Student: The target is a phage tail assembly chaperone from Pseudochrobactrum, with this sequence: MIPEAGHHLWGWFWQLSNVRASTKQPISYPDIDSWARITGTPVTPEECSIIIAMDAMFRKTLEEEIAANSARAEARQKQGSKSHGR

The starting design is a 94-residue minibinder: MNDFEFKVYIKFAKKIVEELLKNGSSSDSIVRLFSRAVMILLEEILENPSKKKIESLIEFIEYVLEKAKDADKNSEDYKALKAMLELAKELRNQ

Predicted starting complex, target first:
Amino acid sequence: MIPEAGHHLWGWFWQLSNVRASTKQPISYPDIDSWARITGTPVTPEECSIIIAMDAMFRKTLEEEIAANSARAEARQKQGSKSHGR
Amino acid sequence: MNDFEFKVYIKFAKKIVEELLKNGSSSDSIVRLFSRAVMILLEEILENPSKKKIESLIEFIEYVLEKAKDADKNSEDYKALKAMLELAKELRNQ
């Protein structure tokens, strides 16, 4: 559950997501700690937990969309083979 | 952020809207929380423009407004959502 005080978390999550080398990598406590120190952002332990939870949901959504794209690409390939589109 | 990652972010945000509604969050709470999310996405579009991103954002804002149609239309957050929708539509036409 995202509390009302958590609307700043969208911006924080976005910033953390943009600096990581790969969206496959989970946002870690050291990531949050370094980012918070550098940006001067006072993140509470509760907010860290929420960021981690948001990242887990985001990464699950990413995996689902990657799988869906792979299924669409495979279907397109099979369709092209059946039509002799090569 | 590329178009695919942007789309994933939109789907992720929709999942949070659905979870909050399932758990009884008010329309005003939805508007307040997601006006911030929309602002961030709009800023991304202004930095890295794409027609696909614009279409996805318009769809998302309309989705949020529909799910929160009972919200206070005089709130600053609601007004901000409406303004960002109109800006996204203007960007689409350019």

How does it sit?

Tutor: Two of its helices lie against the target. On the first, Phe4, Val8, Tyr9, Phe12 and Ile16 cover a largely hydrophobic surface that includes the target's Trp10, Phe13, Trp14, Met57, Phe58 and Leu62, while Lys11 and Lys15 form salt bridges with the target's Glu65 and Glu64. The second helix rests on the target's His7, Trp10 and Trp14. All structures and outcomes here are computed, with no experiment behind them. Each step alters the template, meaning the best design so far, and is compared with it.

Student: What happens with arginine in place of Phe4, leucine in place of Tyr9 and leucine in place of Ala13?

Tutor: Predicted affinity decreases sharply, and no reliable pose emerges. In the template, Phe4 rests on the target's Leu62, Glu65 and Ile66, and Tyr9 sits among the target's aromatic rings. Removing both binder rings may cost too much packing.

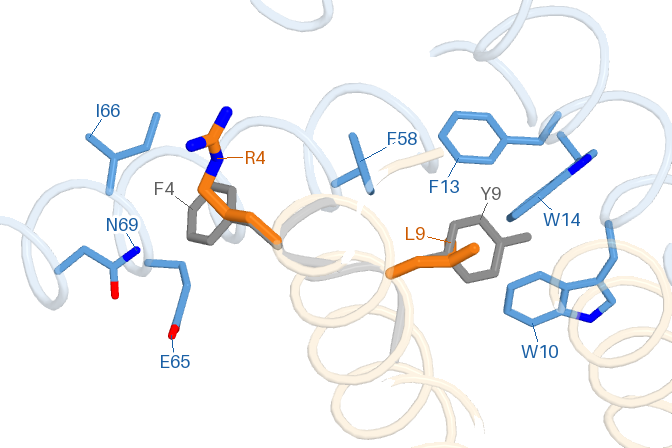
Arginine in place of Phe4 and leucine in place of Tyr9, overlaid on the earlier pose near target Trp14 and Ile66, with old side chains gray, new ones orange and target residues blue. In every panel, a dashed line is a polar contact in that particular model; the description keeps to bonds found in a majority of the models.

Student: And tyrosine in place of Val8, asparagine in place of Arg32 and tyrosine in place of Leu33?

Tutor: That underperforms badly in silico, and its placement is uncertain. Val8 fits against the target's Phe58 and Leu62, and Leu33 against its Ile2, His7 and Trp10, so tyrosines might crowd either spot. Asparagine also cannot keep Arg32's salt bridge to the target's Glu4.

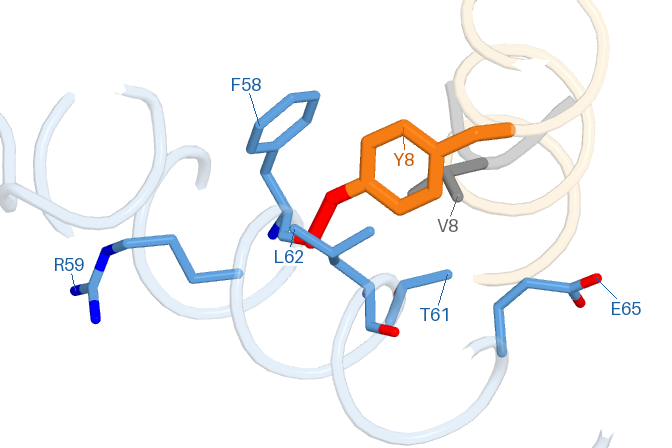
Tyrosine in place of Val8, with target Phe58, Thr61, Leu62 and Glu65.

Student: How about leucine in place of Val8, glutamate in place of Arg32 and alanine in place of Leu33?

Tutor: It is expected to be a much weaker binder, again without a trustworthy pose. Glutamate would put a negative charge near the target's Glu4, and alanine removes most of Leu33's packing surface. Either could contribute.

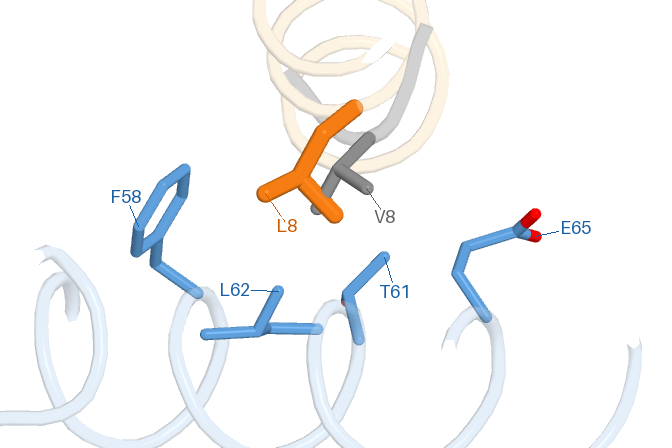
Leucine in place of Val8, beside target Phe58 and Leu62.

Student: Suppose we take glutamine in place of Met1, tyrosine in place of Phe4 and valine in place of Ala13?

Tutor: By the model, it is less likely to bind, and the pose is unresolved. The binder's Met1 lies on the target's Trp14, so both it and Phe4 trade nonpolar contact surface for something more polar, a possible cost.

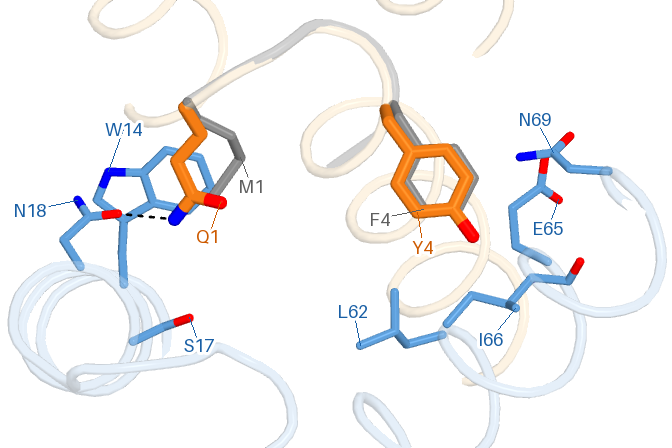
Tyrosine in place of Phe4 and glutamine in place of Met1, with target Trp14, Leu62 and Ile66.

Student: What of tyrosine in place of Phe12, threonine in place of Ile16 and isoleucine in place of Leu33?

Tutor: Predicted affinity decreases steeply, with no dependable complex. Phe12 is surrounded by target residues including Trp10, Phe13, Met54 and Phe58, and Ile16 meets the target's Ile2, Trp10 and Met57. Hydroxyl groups buried there would probably lack hydrogen-bond partners.

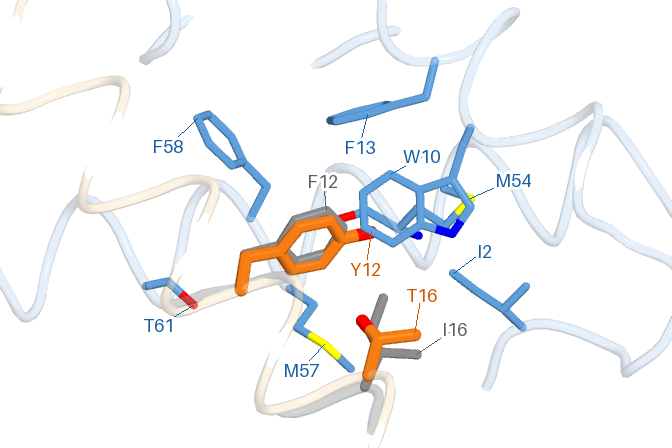
Tyrosine in place of Phe12 and threonine in place of Ile16, among target Trp10, Met57 and Phe58.

Student: What about lysine in place of Asn23 and arginine in place of Ser35?

Tutor: This outperforms the template in silico, and both changes carry forward. Neither original residue has a lasting target contact. Lys23 only grazes the target's Met1 and Arg35 stays clear, though Lys15 now reaches the target's Met57. These contacts do little to explain the gain.

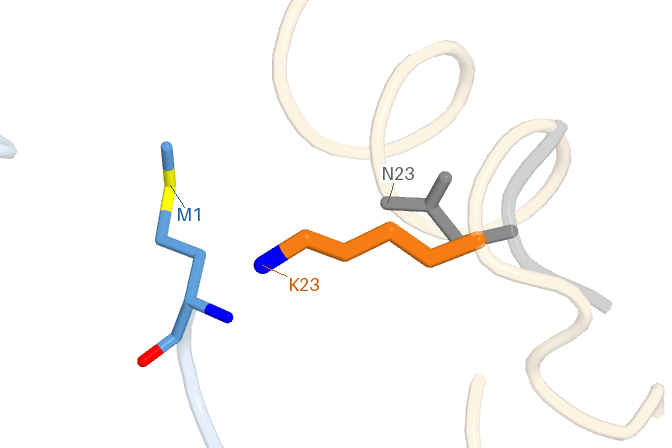
Lysine in place of Asn23, near target Met1.

Student: And threonine in place of Phe12, glutamate in place of Lys15 and phenylalanine in place of Leu33?

Tutor: A weaker binder is expected. Thr12 keeps the target's Met57 and Phe58 but loses its Trp10, Phe13, Met54 and Thr61. Glu15 still hydrogen-bonds to the target's Thr61, but the salt bridge with Glu64 becomes a meeting of like charges. Phe33 adds packing on the target's Gly6 and Trp10, apparently too little to compensate.

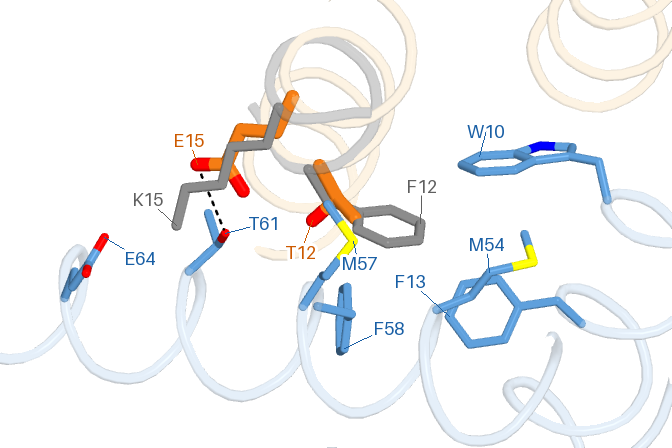
Threonine in place of Phe12 and glutamate in place of Lys15, with target Phe58, Thr61 and Glu64.

Student: How does it fare with tyrosine in place of Phe4, tyrosine in place of Lys7 and isoleucine in place of Lys11?

Tutor: It is far less likely to bind, by the model, which cannot settle its position. In the template both lysines form salt bridges with the target's Glu65, and neither replacement can balance that charge.

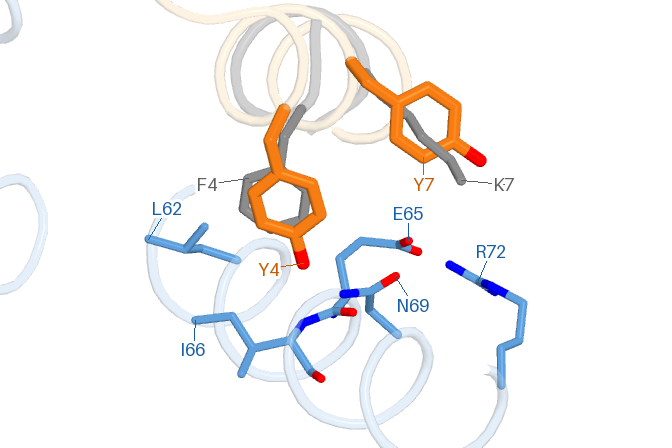
Tyrosine in place of both Phe4 and Lys7, near target Glu65 and Arg72.

Student: What about serine in place of Lys7, leucine in place of Glu19 and glutamine in place of Glu44?

Tutor: Predicted affinity decreases. Ser7 loses the target's Glu65, and escaping the like charge of the target's Arg72 apparently does not make up for it. Leu19 makes no lasting contact, while Gln44 still lies on the target's Trp14. The binder's Leu33 and Leu41 also lose packing, so the cause may be spread out.

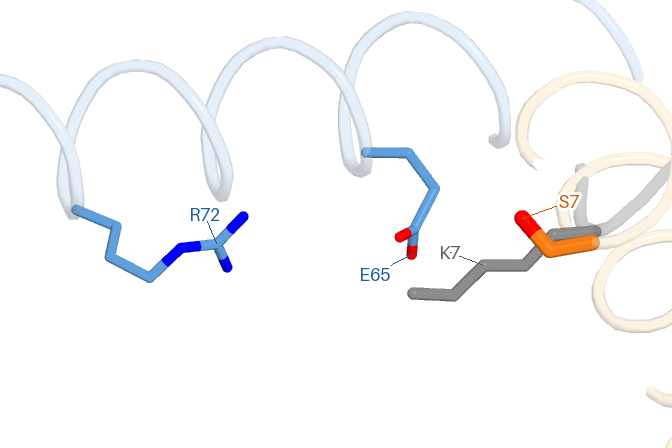
Serine in place of Lys7, with target Glu65 and Arg72.

Student: And glutamate in place of Lys15, tryptophan in place of Phe34 and tyrosine in place of Leu41?

Tutor: In silico it underperforms by a wide margin and has no convincing pose. Glutamate again removes the salt bridge to the target's Glu64. Phe34 and Leu41 touch the target's Trp10 and Trp14 respectively, where bulkier side chains may not fit.

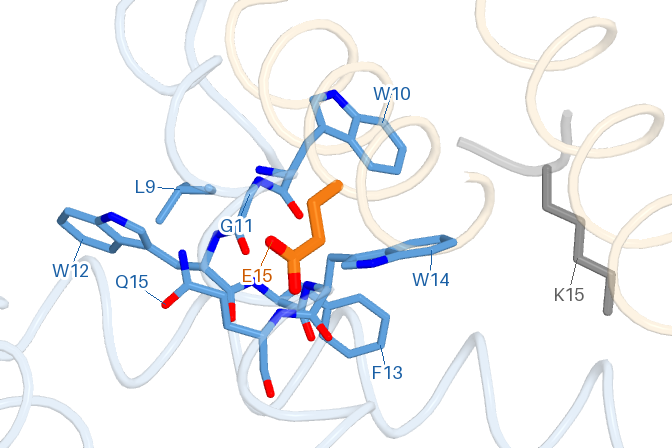
Glutamate in place of Lys15, overlaid on the earlier pose, with target Leu9 through Gln15 drawn.

Student: What comes of phenylalanine in place of Tyr9, methionine in place of Phe12 and aspartate in place of Arg36?

Tutor: Predicted affinity is about unchanged, so the template stays. Phe9 keeps the target's Trp10, Phe13 and Trp14. Met12 touches less than Phe12 but holds the target's Phe13, Met57 and Phe58, and Asp36 hydrogen-bonds to the target's His7. A flexible hydrophobic side chain seems tolerable at position 12 in this combination.

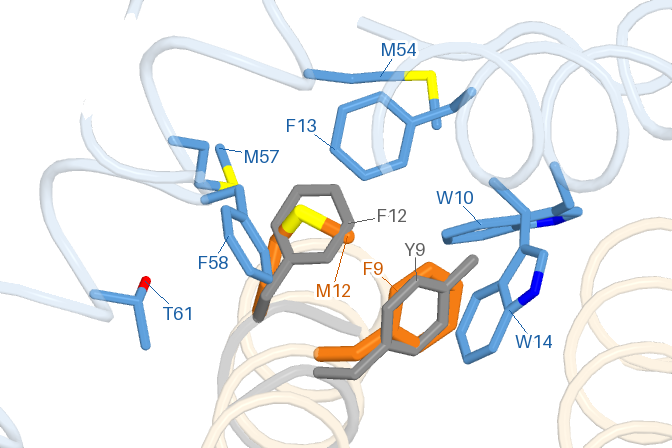
Methionine in place of Phe12 and phenylalanine in place of Tyr9, with target Trp10, Phe13 and Phe58.

Student: How about serine in place of Asn2, alanine in place of Tyr9 and arginine in place of Lys15?

Tutor: That is expected to be a far weaker binder. The binder's position 2 stays off the target, and Arg15 reproduces the lysine's contacts. Ala9 keeps only the target's Trp14, losing Trp10, Phe13 and Phe58, while the binder's Met1 and Leu41 slip off Trp14. The space left by alanine is a plausible cause.

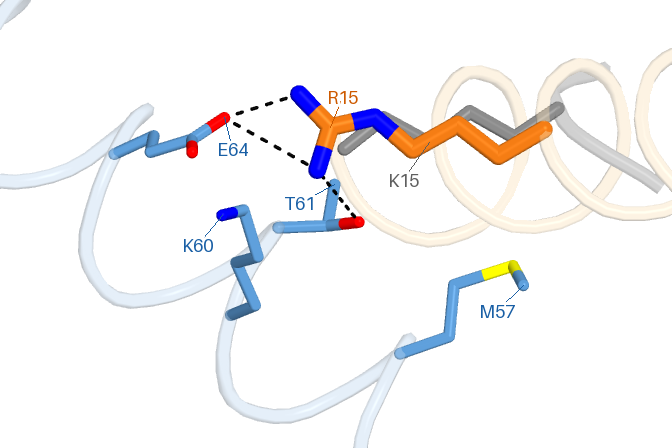
Arginine in place of Lys15, with target Met57, Lys60, Thr61 and Glu64.

Student: And valine in place of Phe4, leucine in place of Lys11 and histidine in place of Arg32?

Tutor: By the model, binding is much less likely, and no clear pose forms. Valine probably cannot span Phe4's patch, from the target's Leu62 to Asn69, and leucine forfeits Lys11's salt bridge to the target's Glu65. Arg32 only brushes the target in this template.

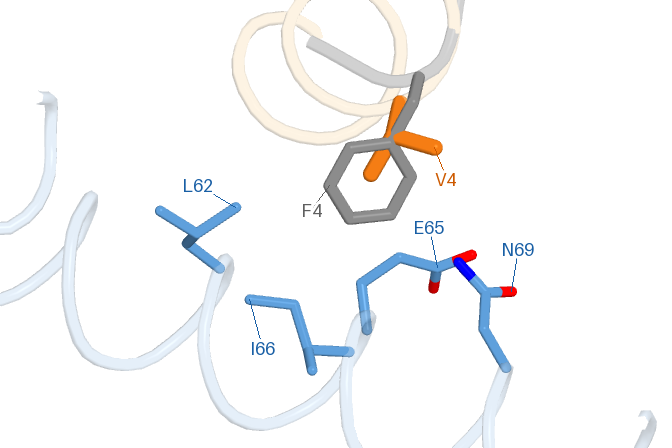
Valine in place of Phe4, beside target Leu62, Glu65, Ile66 and Asn69.

Student: What about glutamine in place of Tyr9, arginine in place of Lys15 and tyrosine in place of Glu19?

Tutor: Predicted affinity increases greatly, and this becomes the template. Tyr19 packs against the target's Ala53 and Met57, where glutamate hardly made contact. Arg15 keeps the links to the target's Thr61 and Glu64 and adds Lys60. Gln9 retains the target's Trp10 and Trp14, so position 9 need not be aromatic. Covering exposed nonpolar surface with Tyr19 is an appealing explanation, but no variant isolates it.

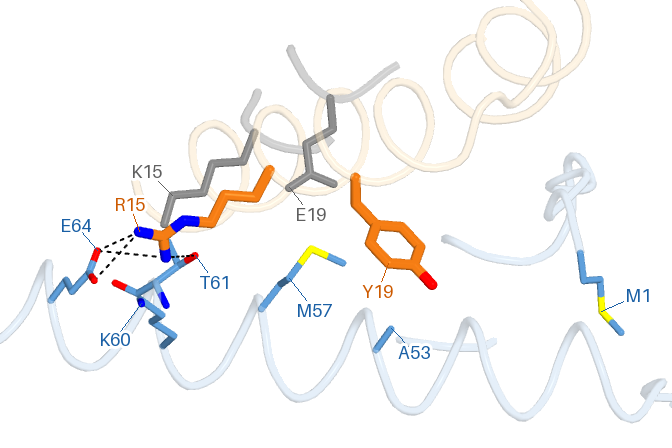
Arginine in place of Lys15 and tyrosine in place of Glu19, with target Ala53, Met57 and Glu64.

Student: And histidine in place of Lys7, leucine in place of Val8 and serine in place of Arg36?

Tutor: It performs about equally in silico, and the template is kept. His7 swaps the salt bridge to the target's Glu65 for a hydrogen bond. Leu8 adds the target's Thr61 to valine's contacts, and Ser36 hydrogen-bonds to the backbone of the target's His7. Each keeps hold of its partners, which may explain the tie.

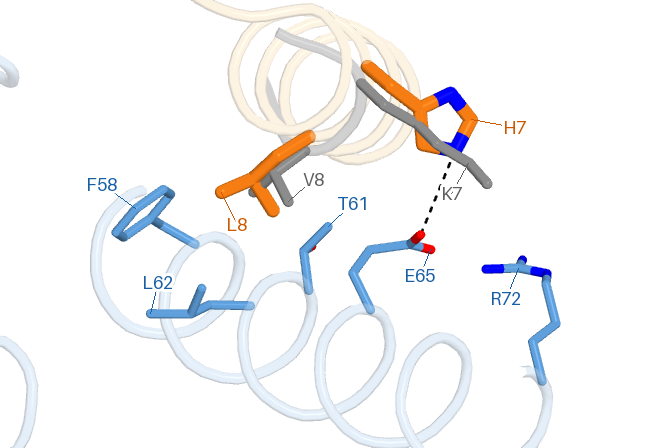
Leucine in place of Val8 and histidine in place of Lys7, with target Phe58, Thr61 and Glu65.

Student: What of leucine in place of Val8, phenylalanine in place of Gln9 and histidine in place of Ser26?

Tutor: A much weaker binder is expected. Leu8 gains the target's Thr61 but loses Glu65, and Phe9 touches the same tryptophans as glutamine. His26 drops the serine's hydrogen bond to the target's Glu4, and Arg32 leaves the target's His7. Since Leu8 and Phe9 each appear in an earlier tie, suspicion falls on the loop change, without proof.

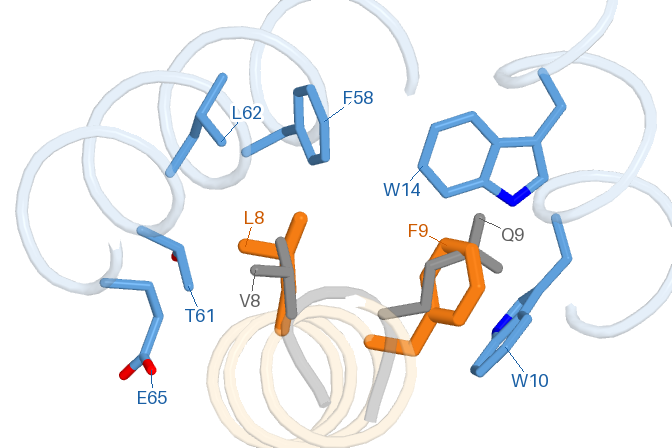
Leucine in place of Val8 and phenylalanine in place of Gln9, with target Trp10, Trp14 and Phe58.

Student: How about alanine in place of Lys7, alanine in place of Lys11 and histidine in place of Ala13?

Tutor: It underperforms heavily in silico, with its position in doubt. Both salt bridges to the target's Glu65 are removed. Ala13 lies against the target's Trp10 in this template, probably leaving little room for a histidine ring.

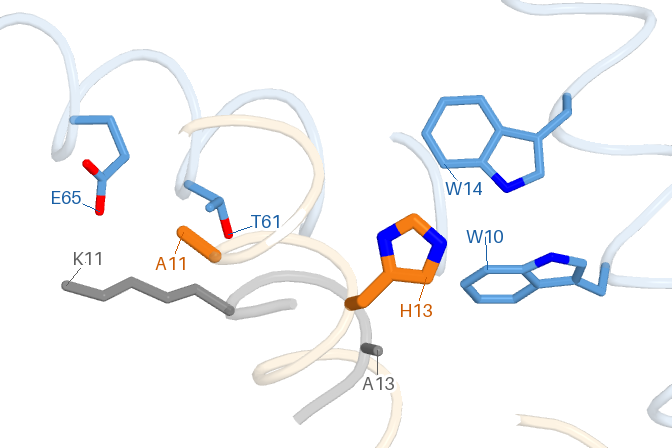
Alanine in place of Lys11 and histidine in place of Ala13, with target Trp10 and Glu65.

Student: And leucine in place of Ile16, phenylalanine in place of Leu20 and serine in place of Met39?

Tutor: This is more likely to bind, by the model, and becomes the template. Leu16 keeps the target's Trp10 and Met54 and adds Met57. Leu20 touches the target's Ala5, whereas Phe20 reaches its Met1, Ile2 and Ile50. The binder's Ser25 now hydrogen-bonds to the backbone of that Ile2, and position 39 stays clear of the target. The gain may come from securing the target's N-terminal loop.

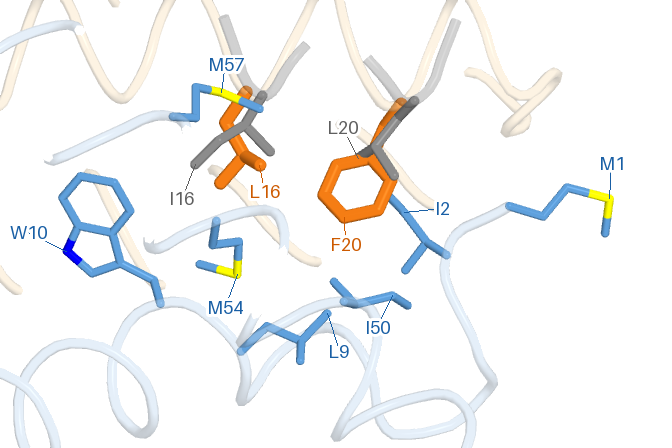
Leucine in place of Ile16 and phenylalanine in place of Leu20, with target Ile2, Ile50 and Met57.

Student: What about leucine in place of Phe20, methionine in place of Arg32 and phenylalanine in place of Ala37?

Tutor: Predicted affinity decreases a great deal. Leu20 has no lasting target contact, and Ser25 lets go of the target's Ile2. Met32 still touches the target's His7 but loses arginine's hydrogen bond to the Glu4 backbone. Phe37, like alanine, meets the target's Trp10. The losses cluster on the N-terminal loop, supporting the idea that holding it matters.

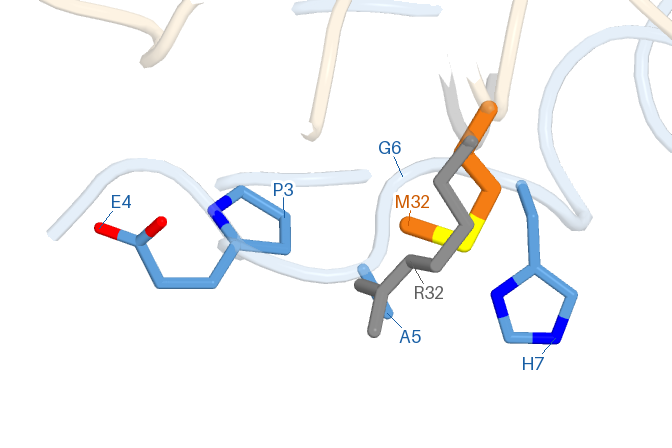
Methionine in place of Arg32, alongside target Pro3 through His7.

Student: Which design comes out best overall?

Tutor: The current template, which is expected to be a far stronger binder than the start and has a confidently predicted interface. It carries Gln9, Arg15, Leu16, Tyr19, Phe20, Lys23, Arg35 and Ser39, and its sequence is: MNDFEFKVQIKFAKRLVEYFLKKGSSSDSIVRLFRRAVSILLEEILENPSKKKIESLIEFIEYVLEKAKDADKNSEDYKALKAMLELAKELRNQ

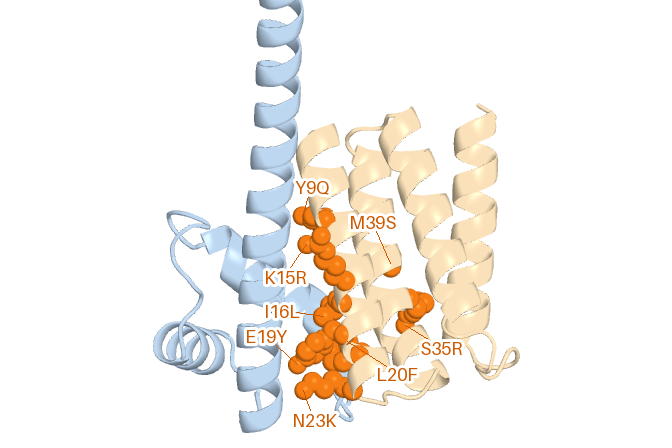
The whole final complex, with the target pale blue, the binder pale orange and side chains that differ from the start as orange spheres.

Student: So what does this target want from a binder?

Tutor: The predictions favor a hydrophobic face on the first helix: Phe4 on the target's Ile66, valine or leucine at position 8 by its Phe58, and Phe12 and Leu16 against its Trp10, Met54 and Met57. Rings at binder positions 19 and 20 extend that face toward the target's N-terminal loop, which Ser25, Arg32 and Leu33 help hold.

Along the edge, they favor positive charges at binder positions 11 and 15 for the target's Glu65 and Glu64, and a side chain at position 7 that can also bond to Glu65. Position 36 seems permissive, and position 9 can be glutamine.

They disfavor designs with glutamate at binder position 15, hydroxyl groups at 12, alanine at 9, anything larger than alanine at 13, or replacements for Phe4, Lys11, Arg32 or Leu33. Because the changes come in groups, each of these preferences remains an inference.